# Mutating an antibody interface against a bacterial DNA primase

The site on this DNA primase from Pseudomonadota poses a problem of mixed chemistry. Lysine, arginine and glutamate lie close to leucine, proline and tyrosine, on helices bordered by loops. A binder must cover the nonpolar patches without burying charged or polar groups that lack partners.

The target sequence is: MNKSVNRFKSGFNAALLPSAAQYYRKQGLILKGGGEWKSAICPFHPDTKPSLRLRLDSGSFKCMACGAHGGDIVAFHMKRYNLDFVSAVKELGAWRHG

The starting antibody Fv is: VH: QVQLVQSGAEVKKPGASVKVSCKASGYTRILRGISWVRQAPGQGLEWMGVIYNPRQIRYAQKLQGRVTMTTDTSTSTAYMELRSLRSDDTAVYYCARSFIYDMDVWGQGTTVTVSS VL: DIQMTQSPSSLSASVGDRVTITCRASEDIENELSWYQQKPGKAPKLLIYAASKLKTGVPSRFSGSGSGTDFTLTISSLQPEDFATYYCQQDYELLTFGQGTKLEIK

Computed backbone of the complex, before any changes:
Amino acid sequence: MNKSVNRFKSGFNAALLPSAAQYYRKQGLILKGGGEWKSAICPFHPDTKPSLRLRLDSGSFKCMACGAHGGDIVAFHMKRYNLDFVSAVKELGAWRHG
Amino acid sequence: QVQLVQSGAEVKKPGASVKVSCKASGYTRILRGISWVRQAPGQGLEWMGVIYNPRQIRYAQKLQGRVTMTTDTSTSTAYMELRSLRSDDTAVYYCARSFIYDMDVWGQGTTVTVSS
Amino acid sequence: DIQMTQSPSSLSASVGDRVTITCRASEDIENELSWYQQKPGKAPKLLIYAASKLKTGVPSRFSGSGSGTDFTLTISSLQPEDFATYYCQQDYELLTFGQGTKLEIK
Repeated sequence: MNKSVNRFKSGFNAALLPSAAQYYRKQGLILKGGGEWKSAICPFHPDTKPSLRLRLDSGSFKCMACGAHGGDIVAFHMKRYNLDFVSAVKELGAWRHG
Repeated sequence: QVQLVQSGAEVKKPGASVKVSCKASGYTRILRGISWVRQAPGQGLEWMGVIYNPRQIRYAQKLQGRVTMTTDTSTSTAYMELRSLRSDDTAVYYCARSFIYDMDVWGQGTTVTVSS
Repeated sequence: DIQMTQSPSSLSASVGDRVTITCRASEDIENELSWYQQKPGKAPKLLIYAASKLKTGVPSRFSGSGSGTDFTLTISSLQPEDFATYYCQQDYELLTFGQGTKLEIK
């Protein structure tokens, strides 16, 4: 509901995002499985099983235990660290400065 | 402009320990994926380890058992402690953020001299 | 550990020259290779990540290429400020640096 986060403003450049695989390795996640969907221990709740599912092409994720989910690594980063969109994309190096 | 600020130079004797601090400020205040890298005089860069969070720390095999990396999120400060110092530990010690890209933000370096 | 071997260890060049530095990994590291520049008394500076992607603010005369085990840093027209030591670095498994290449003026 927070419309003040403008995902379409000219500062954001998706081409500057790291790959999903590079990003998830830097989050300390150990990725298991041979397909496009990988499994990992979920960082969003106390987890002892690899209940988080990730797509390495899109960065899409869903935890089958706690329900945390999102469509890309920006969503993951925002939820993981409680950041608004602009802060998250700046940390990810995807904010082009004028 | 330096966004990771390290503690000052140290002179130590063999067998002692040293603890170097690395304070994040401004845009880099959030401590995610802090690596420590050292450089002996006239030598190349040597990665020492990385701390992602208190439960995810990885050390270079050569230093396993002698090094401890910690963070204090309340002060946005990372620490590296190297124990049982030897003369070949004389080096400049850097902290660097390796959070998204490989080490894109570096501290200014801390000179540690180990002499008998 | 994955070992990174740079070549040459040092080289002399003149302003305007095209310079090539190579880096070889002991194992396939895909494109997880970065290049750094370090000037005396200063911290290293990231130039290139993911083998070929130029970090924002780095001059376009710098370029990187390669994948797998063999990687190259090229400076297309050397400038006075480019005399420095260059390091490659992998982070495919843990993290290791090459031994460095010192680029000296003439």

Residues are numbered sequentially along each chain, not by an antibody scheme. Nothing here has been measured: every structure and every change in binding is a model's prediction. Each candidate is compared with the parent sequence, the best design up to that point.

## Heavy-chain Arg32Asp, Gln56Leu and Arg58Asn

Arg32, in CDR-H1, rests on target Tyr81 and forms a salt bridge with Glu91. In CDR-H2, Gln56 hydrogen-bonds to the target's Gly28 backbone, and Arg58 grazes its Ile30.

The candidate is expected to be a weaker binder, and the parent sequence stays. No reliable pose emerges. Aspartate may repel target Glu91, while leucine's side chain cannot make the hydrogen bond.

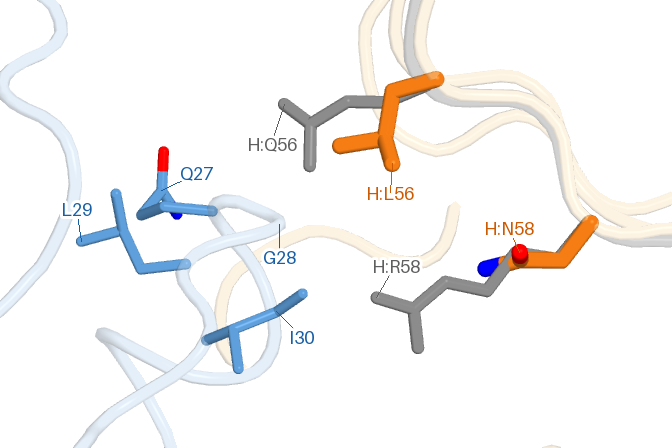
Heavy-chain Gln56Leu and Arg58Asn are laid onto the parent's pose near target Gly28 and Ile30, with old side chains gray, new ones orange and target residues blue. Only one of the repeated predictions is pictured each time, with dashes for its possible hydrogen bonds; only those that persist from model to model count as bonds in the text.

## Heavy-chain Ile100Phe with light-chain Glu32Tyr and Tyr92Asp

Ile100, in CDR-H3, nestles against target Pro18, Tyr23 and Leu92. Light-chain Glu32 pairs with target Arg25, while Tyr92 has no lasting contact.

A weaker binder is expected, so these mutations are dropped. The complex cannot be modelled with confidence, but crowding by phenylalanine and the lost salt bridge are plausible causes.

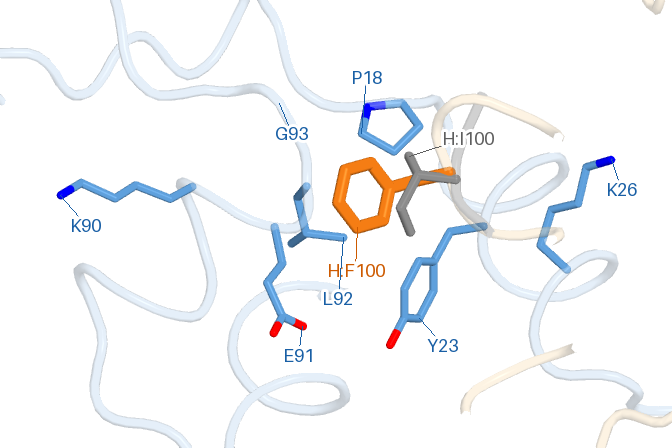
Heavy-chain Ile100Phe is shown among target Pro18, Tyr23 and Leu92.

## Heavy-chain Gln56Asn and Phe99Gly with light-chain Asp91Thr

Gln56 bonds to target Gly28, Phe99 lies against target His77 and Glu91, and light-chain Asp91 pairs with target Lys26.

This candidate is expected to bind about as well as the parent sequence, which is retained. The pose shifts: Asn56 only brushes the target, Gly99 loses contact, and the Arg32 salt bridge breaks. However, Thr91 makes a backbone hydrogen bond with Lys26 and light-chain Glu32 takes over pairing with that lysine, which may compensate.

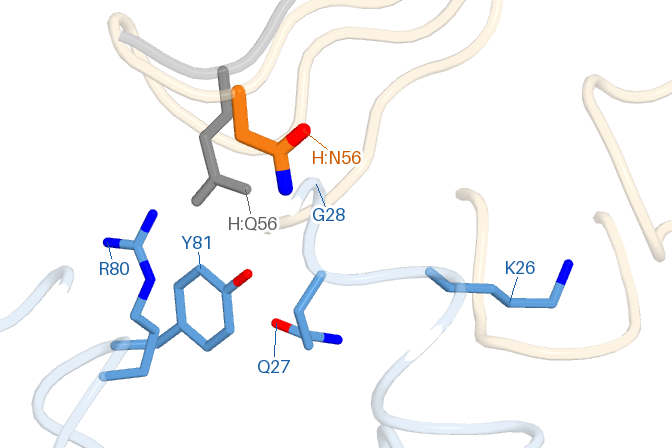
Heavy-chain Gln56Asn is shown near target Lys26, Gly28 and Tyr81, with the old binder laid onto the new pose.

## Heavy-chain Phe99Arg and Tyr101Arg with light-chain Tyr92Asn

In CDR-H3, Phe99 covers target His77 and Glu91, and Tyr101 skims Gln22. Light-chain Tyr92 makes no consistent contact.

Predicted binding is essentially unchanged, and the parent sequence stands. Arg101 reaches the target's Leu16 backbone and Pro18, but Arg99 hardly engages and Ile100 leaves Pro18. Gains and losses seem to cancel.

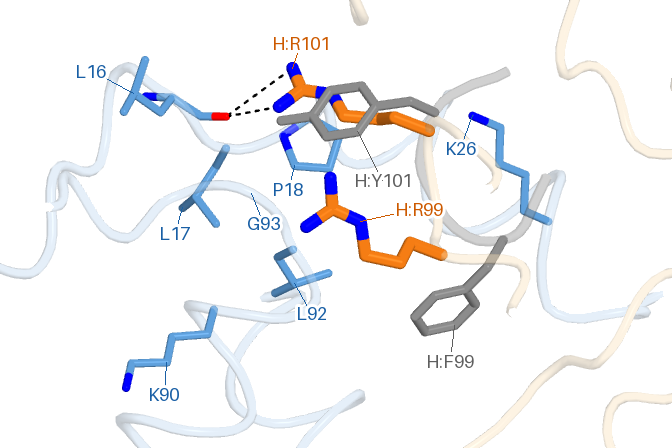
Heavy-chain Tyr101Arg and Phe99Arg are shown with target Leu16, Pro18 and Lys90.

## Heavy-chain Tyr52Gly and Tyr101Ser with light-chain Tyr92Glu

Tyr52, in CDR-H2, leans on target Lys26. Tyr101 touches target Gln22 lightly, and light-chain Tyr92 has no stable partner.

The result is expected to be a weaker binder and is set aside. It has no dependable pose; removing so much aromatic surface may leave too little to pack with.

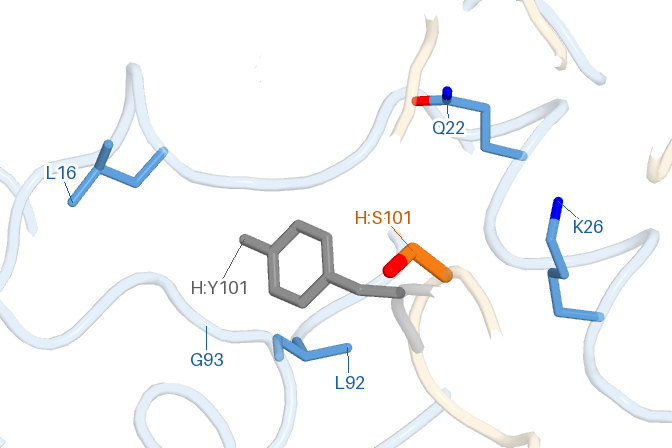
Heavy-chain Tyr101Ser is shown near target Gln22, Lys26 and Leu92.

## Heavy-chain Pro54Ser and Ser98Tyr

Pro54, in CDR-H2, has no regular contact, and Ser98, in CDR-H3, just reaches target Lys26.

This candidate is expected to be a stronger binder and becomes the parent sequence. Tyr98 packs against Lys26, and light-chain Glu32 gains a salt bridge to it. Lysine's hydrocarbon stem suits a ring while its tip suits an acid, which may explain the gain. Ser54 makes no steady contact, though an indirect contribution remains possible.

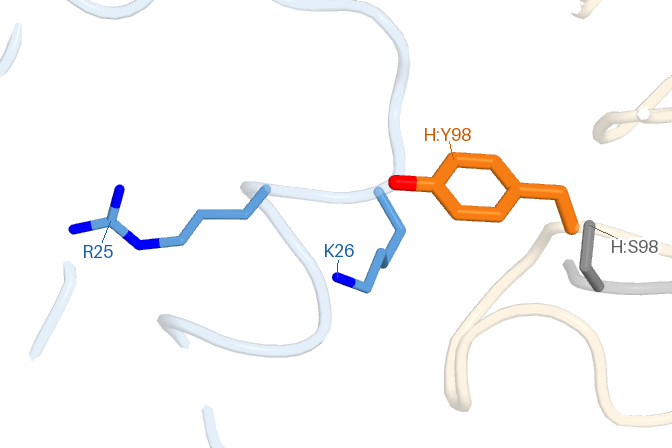
Heavy-chain Ser98Tyr is shown beside target Arg25 and Lys26.

## Heavy-chain Tyr52His with light-chain Tyr49Arg and Lys53Gly

Tyr52 now lies over target Gln27 and Gly28. Light-chain Tyr49, a framework residue, contacts target Gln22, whereas Lys53 in CDR-L2 has no steady partner.

The mutations are expected to give a weaker binder and are not kept. His52 preserves the packing, but Arg49 loses Gln22. Salt bridges from heavy-chain Asp102 to target Lys26 and from light-chain Glu30 to target Arg25 also disappear, perhaps accounting for the decline.

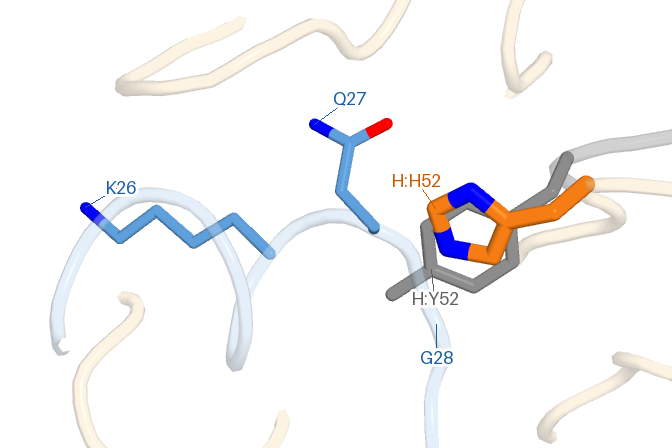
Heavy-chain Tyr52His is shown against target Lys26, Gln27 and Gly28.

## Heavy-chain Tyr98Phe, Tyr101His and Asp102Glu

Within CDR-H3, Tyr98 packs against target Lys26, Asp102 pairs with its charge, and Tyr101 loosely borders target Leu16, Pro18, Gln22 and Leu92.

The candidate is expected to be a weaker binder, leaving the parent sequence in place. Phe98 keeps the packing and His101 remains peripheral, but Glu102 loses the salt bridge. The longer acid may be misplaced despite carrying the same charge.

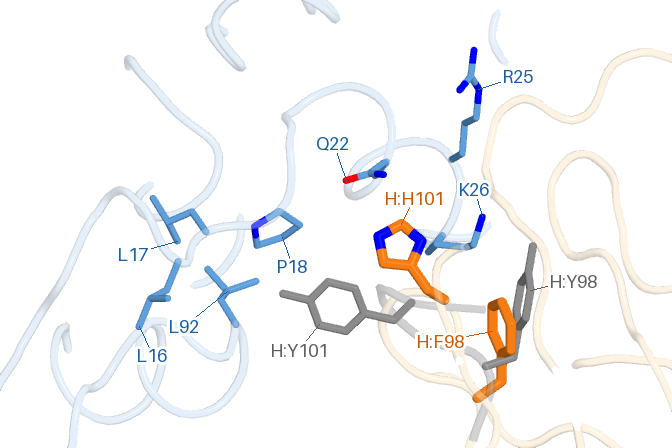
Heavy-chain Tyr101His and Tyr98Phe are shown with target Pro18, Gln22 and Lys26.

## Heavy-chain Tyr52Asn and Ile100Tyr

Tyr52 covers target Gln27 and Gly28. Ile100 contacts target Pro18 and Leu92, and its backbone bonds to Gln22.

A much weaker binder is expected, and the pair is discarded. With no credible pose, the cause is uncertain: asparagine offers less packing surface, and tyrosine may be too large for position 100.

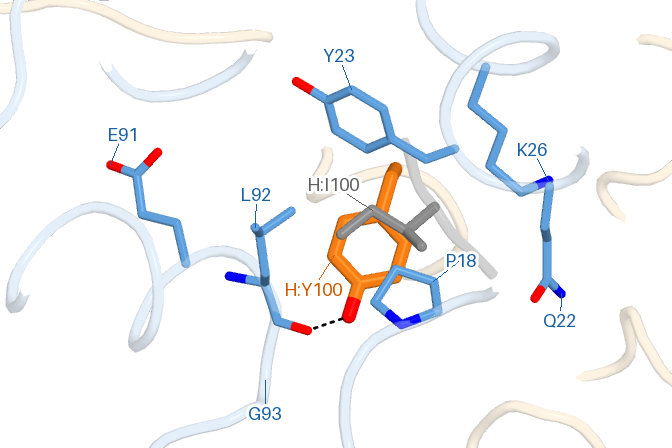
Heavy-chain Ile100Tyr is shown among target Pro18, Tyr23 and Leu92.

## Heavy-chain Ile100Tyr and Tyr101Met with light-chain Glu32Lys

Ile100 sits against target Pro18 and Leu92, with Tyr101 loosely alongside. Light-chain Glu32 bridges to target Arg25 and Lys26.

This combination is expected to be a far weaker binder and is not carried forward. The model finds no trustworthy pose. Besides the bulk at position 100, a lysine facing those basic residues probably turns attraction into repulsion.

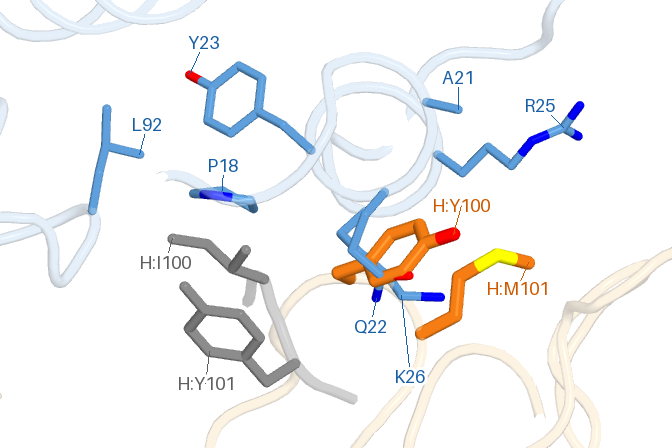
Heavy-chain Ile100Tyr and Tyr101Met are laid onto the parent's pose near target Pro18, Gln22 and Leu92.

## Heavy-chain Tyr101Trp with light-chain Glu32Asp and Lys53Arg

Tyr101 makes only glancing contacts around target Pro18 and Gln22. Light-chain Glu32 pairs with target Arg25 and Lys26, and Lys53 has no persistent contact.

The candidate is expected to be a stronger binder and is adopted as the parent sequence. Trp101 packs against Pro18 and Gln22 and hydrogen-bonds to the target's Leu92 backbone. Asp32 keeps its predecessor's salt bridges and adds a bond to Gln22, while Arg53 reaches the target's Leu16 backbone. All three could contribute, with the indole supplying both a broad face and a hydrogen-bond donor.

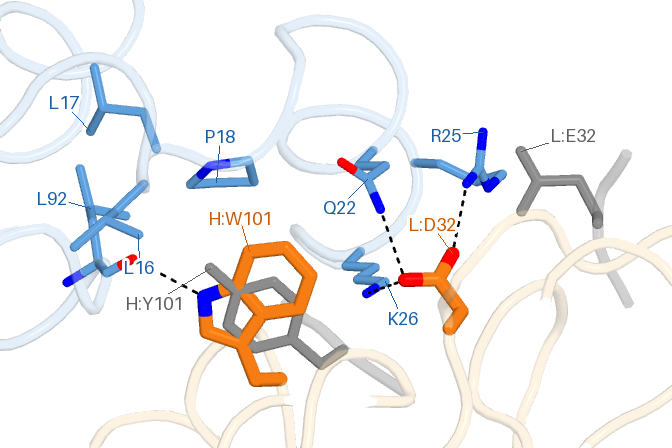
Heavy-chain Tyr101Trp and light-chain Glu32Asp are shown with target Pro18, Gln22, Arg25, Lys26 and Leu92.

## Heavy-chain Arg32Ile, Arg55Asn and Gln56His

Arg32 engages target Tyr81 and Glu91. In CDR-H2, Arg55 bonds to the target's Asp47 backbone, and Gln56 contacts its Gly28 and Arg80.

The candidate is expected to be neither a stronger nor a weaker binder, so the parent sequence remains. Ile32 keeps the Tyr81 contact without a salt bridge, Asn55 disengages, and His56 spreads over target Gly28, Leu29 and Pro43. New packing may offset the lost polar bonds.

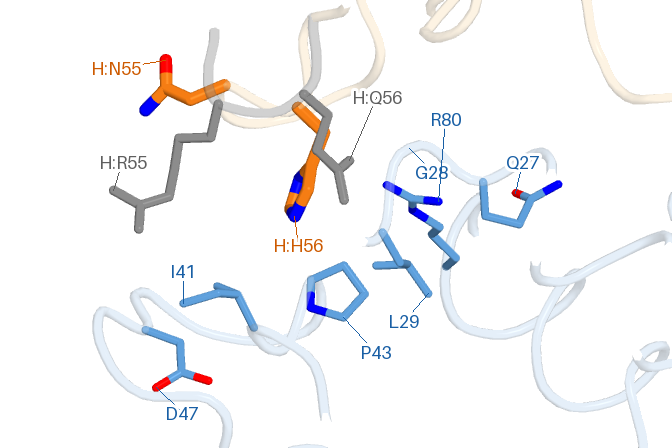
Heavy-chain Gln56His and Arg55Asn are shown near target Gly28, Leu29, Pro43 and Asp47.

## Heavy-chain Gly33Asp, Tyr52Trp and Ile100Val

Gly33, in CDR-H1, makes no steady contact. Tyr52 bonds to the target's Lys26 backbone and covers Gln27 and Gly28, while Ile100 touches target Pro18, Tyr23, Lys26 and Leu92.

A stronger binder is expected, and this becomes the parent sequence. Asp33 hydrogen-bonds to target Tyr81, Trp52 extends to target Arg80, and heavy-chain Asn53 now engages both. The smaller Val100 retains Tyr23 and Leu92. The gain plausibly comes from a firmer hold around Arg80 and Tyr81.

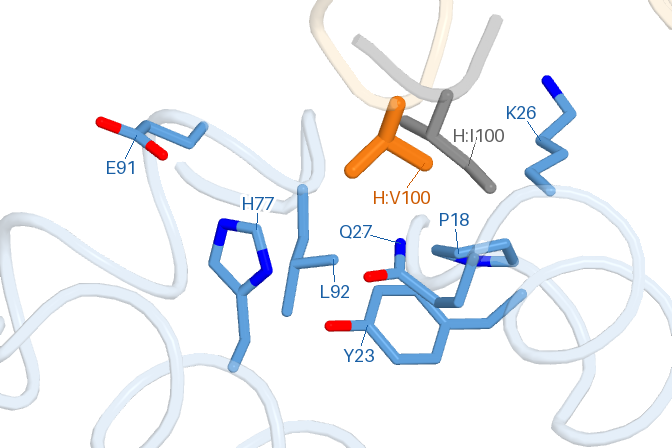
Heavy-chain Ile100Val is shown among target Tyr23, Lys26 and Leu92.

## Heavy-chain Trp52Tyr, Asn53Thr and Phe99Ile

Trp52 spans target Lys26 to Gly28 and touches Arg80. Asn53 contacts target Arg80 and Tyr81, and Phe99 now scarcely meets target Glu91.

These mutations are expected to make a stronger binder and pass into the parent sequence. Tyr52 bonds to the backbones of Lys26 and Gly28, Thr53 keeps a bond to Arg80, and Ile99 packs against Glu91. Trp101 also settles onto Lys26. A closer fit may outweigh the loss of the salt bridge between light-chain Asp32 and target Arg25.

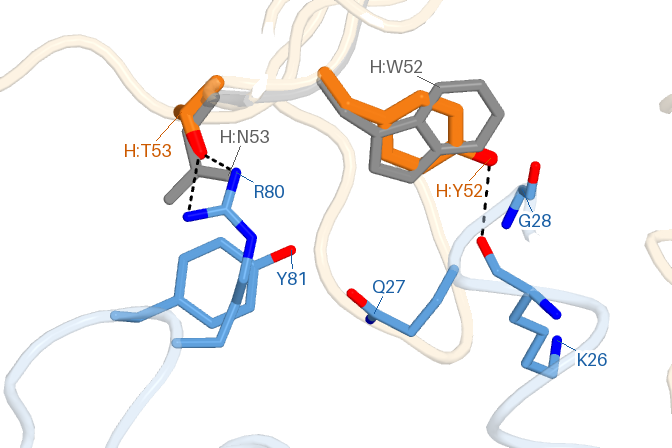
Heavy-chain Trp52Tyr and Asn53Thr are shown with target Lys26, Gly28, Arg80 and Tyr81.

## Heavy-chain Asp33Leu and Tyr52Gln with light-chain Asp32Trp

Asp33 bonds to target Tyr81, Tyr52 holds target Lys26 through Gly28, and light-chain Asp32 pairs with Lys26.

The candidate is expected to be a much weaker binder, and the parent sequence is kept. In a shifted pose, Leu33 makes only faint contact and Gln52 turns to target Arg80 and Tyr81. Trp32 packs against target Pro18, Gln22 and Lys26, but this apparently cannot replace the salt bridge and hydrogen bonds given up.

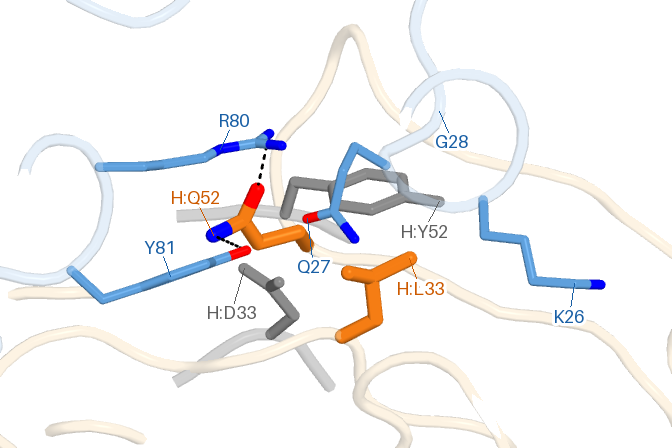
Heavy-chain Tyr52Gln and Asp33Leu are shown with target Lys26, Gly28, Arg80 and Tyr81.

## What the target asks of a binder

The best design is the candidate made by heavy-chain Trp52Tyr, Asn53Thr and Phe99Ile. It has a confidently modelled interface and is expected to be a far stronger binder than the starting Fv.

Its sequence is: VH: QVQLVQSGAEVKKPGASVKVSCKASGYTRILRDISWVRQAPGQGLEWMGVIYTSRQIRYAQKLQGRVTMTTDTSTSTAYMELRSLRSDDTAVYYCARYIVWDMDVWGQGTTVTVSS VL: DIQMTQSPSSLSASVGDRVTITCRASEDIENDLSWYQQKPGKAPKLLIYAASRLKTGVPSRFSGSGSGTDFTLTISSLQPEDFATYYCQQDYELLTFGQGTKLEIK

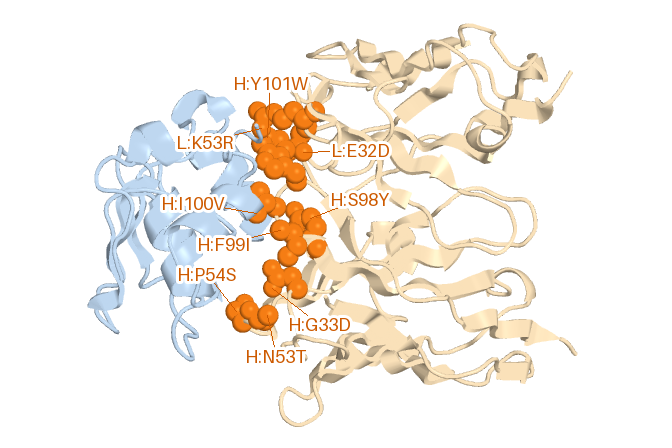
The whole final complex is shown with the target pale blue, the binder pale orange and side chains that differ from the start as orange spheres.

Because mutations are made in groups, single-position preferences are inferences. The predictions favor surrounding target Lys26, with acids at light-chain 32 and 91 for its charge and aromatic residues at heavy-chain 52, 98 and 101 for its stem and backbone. Tyrosine suits position 52, although tryptophan also serves. Tryptophan at 101 and light-chain Arg53 extend the interface to target Pro18, Leu92 and Leu16.

Heavy-chain 100 favors a compact, branched side chain, valine or isoleucine, against target Tyr23 and Leu92. Small polar residues at heavy-chain 33 and 53 suit target Tyr81 and Arg80. Heavy-chain Arg32 and Ile99 meet target Glu91, though that salt bridge appears replaceable.

The predictions argue against aromatic rings at heavy-chain 100, smaller or non-aromatic replacements for heavy-chain Tyr52, and removing or reversing the charge at light-chain 32.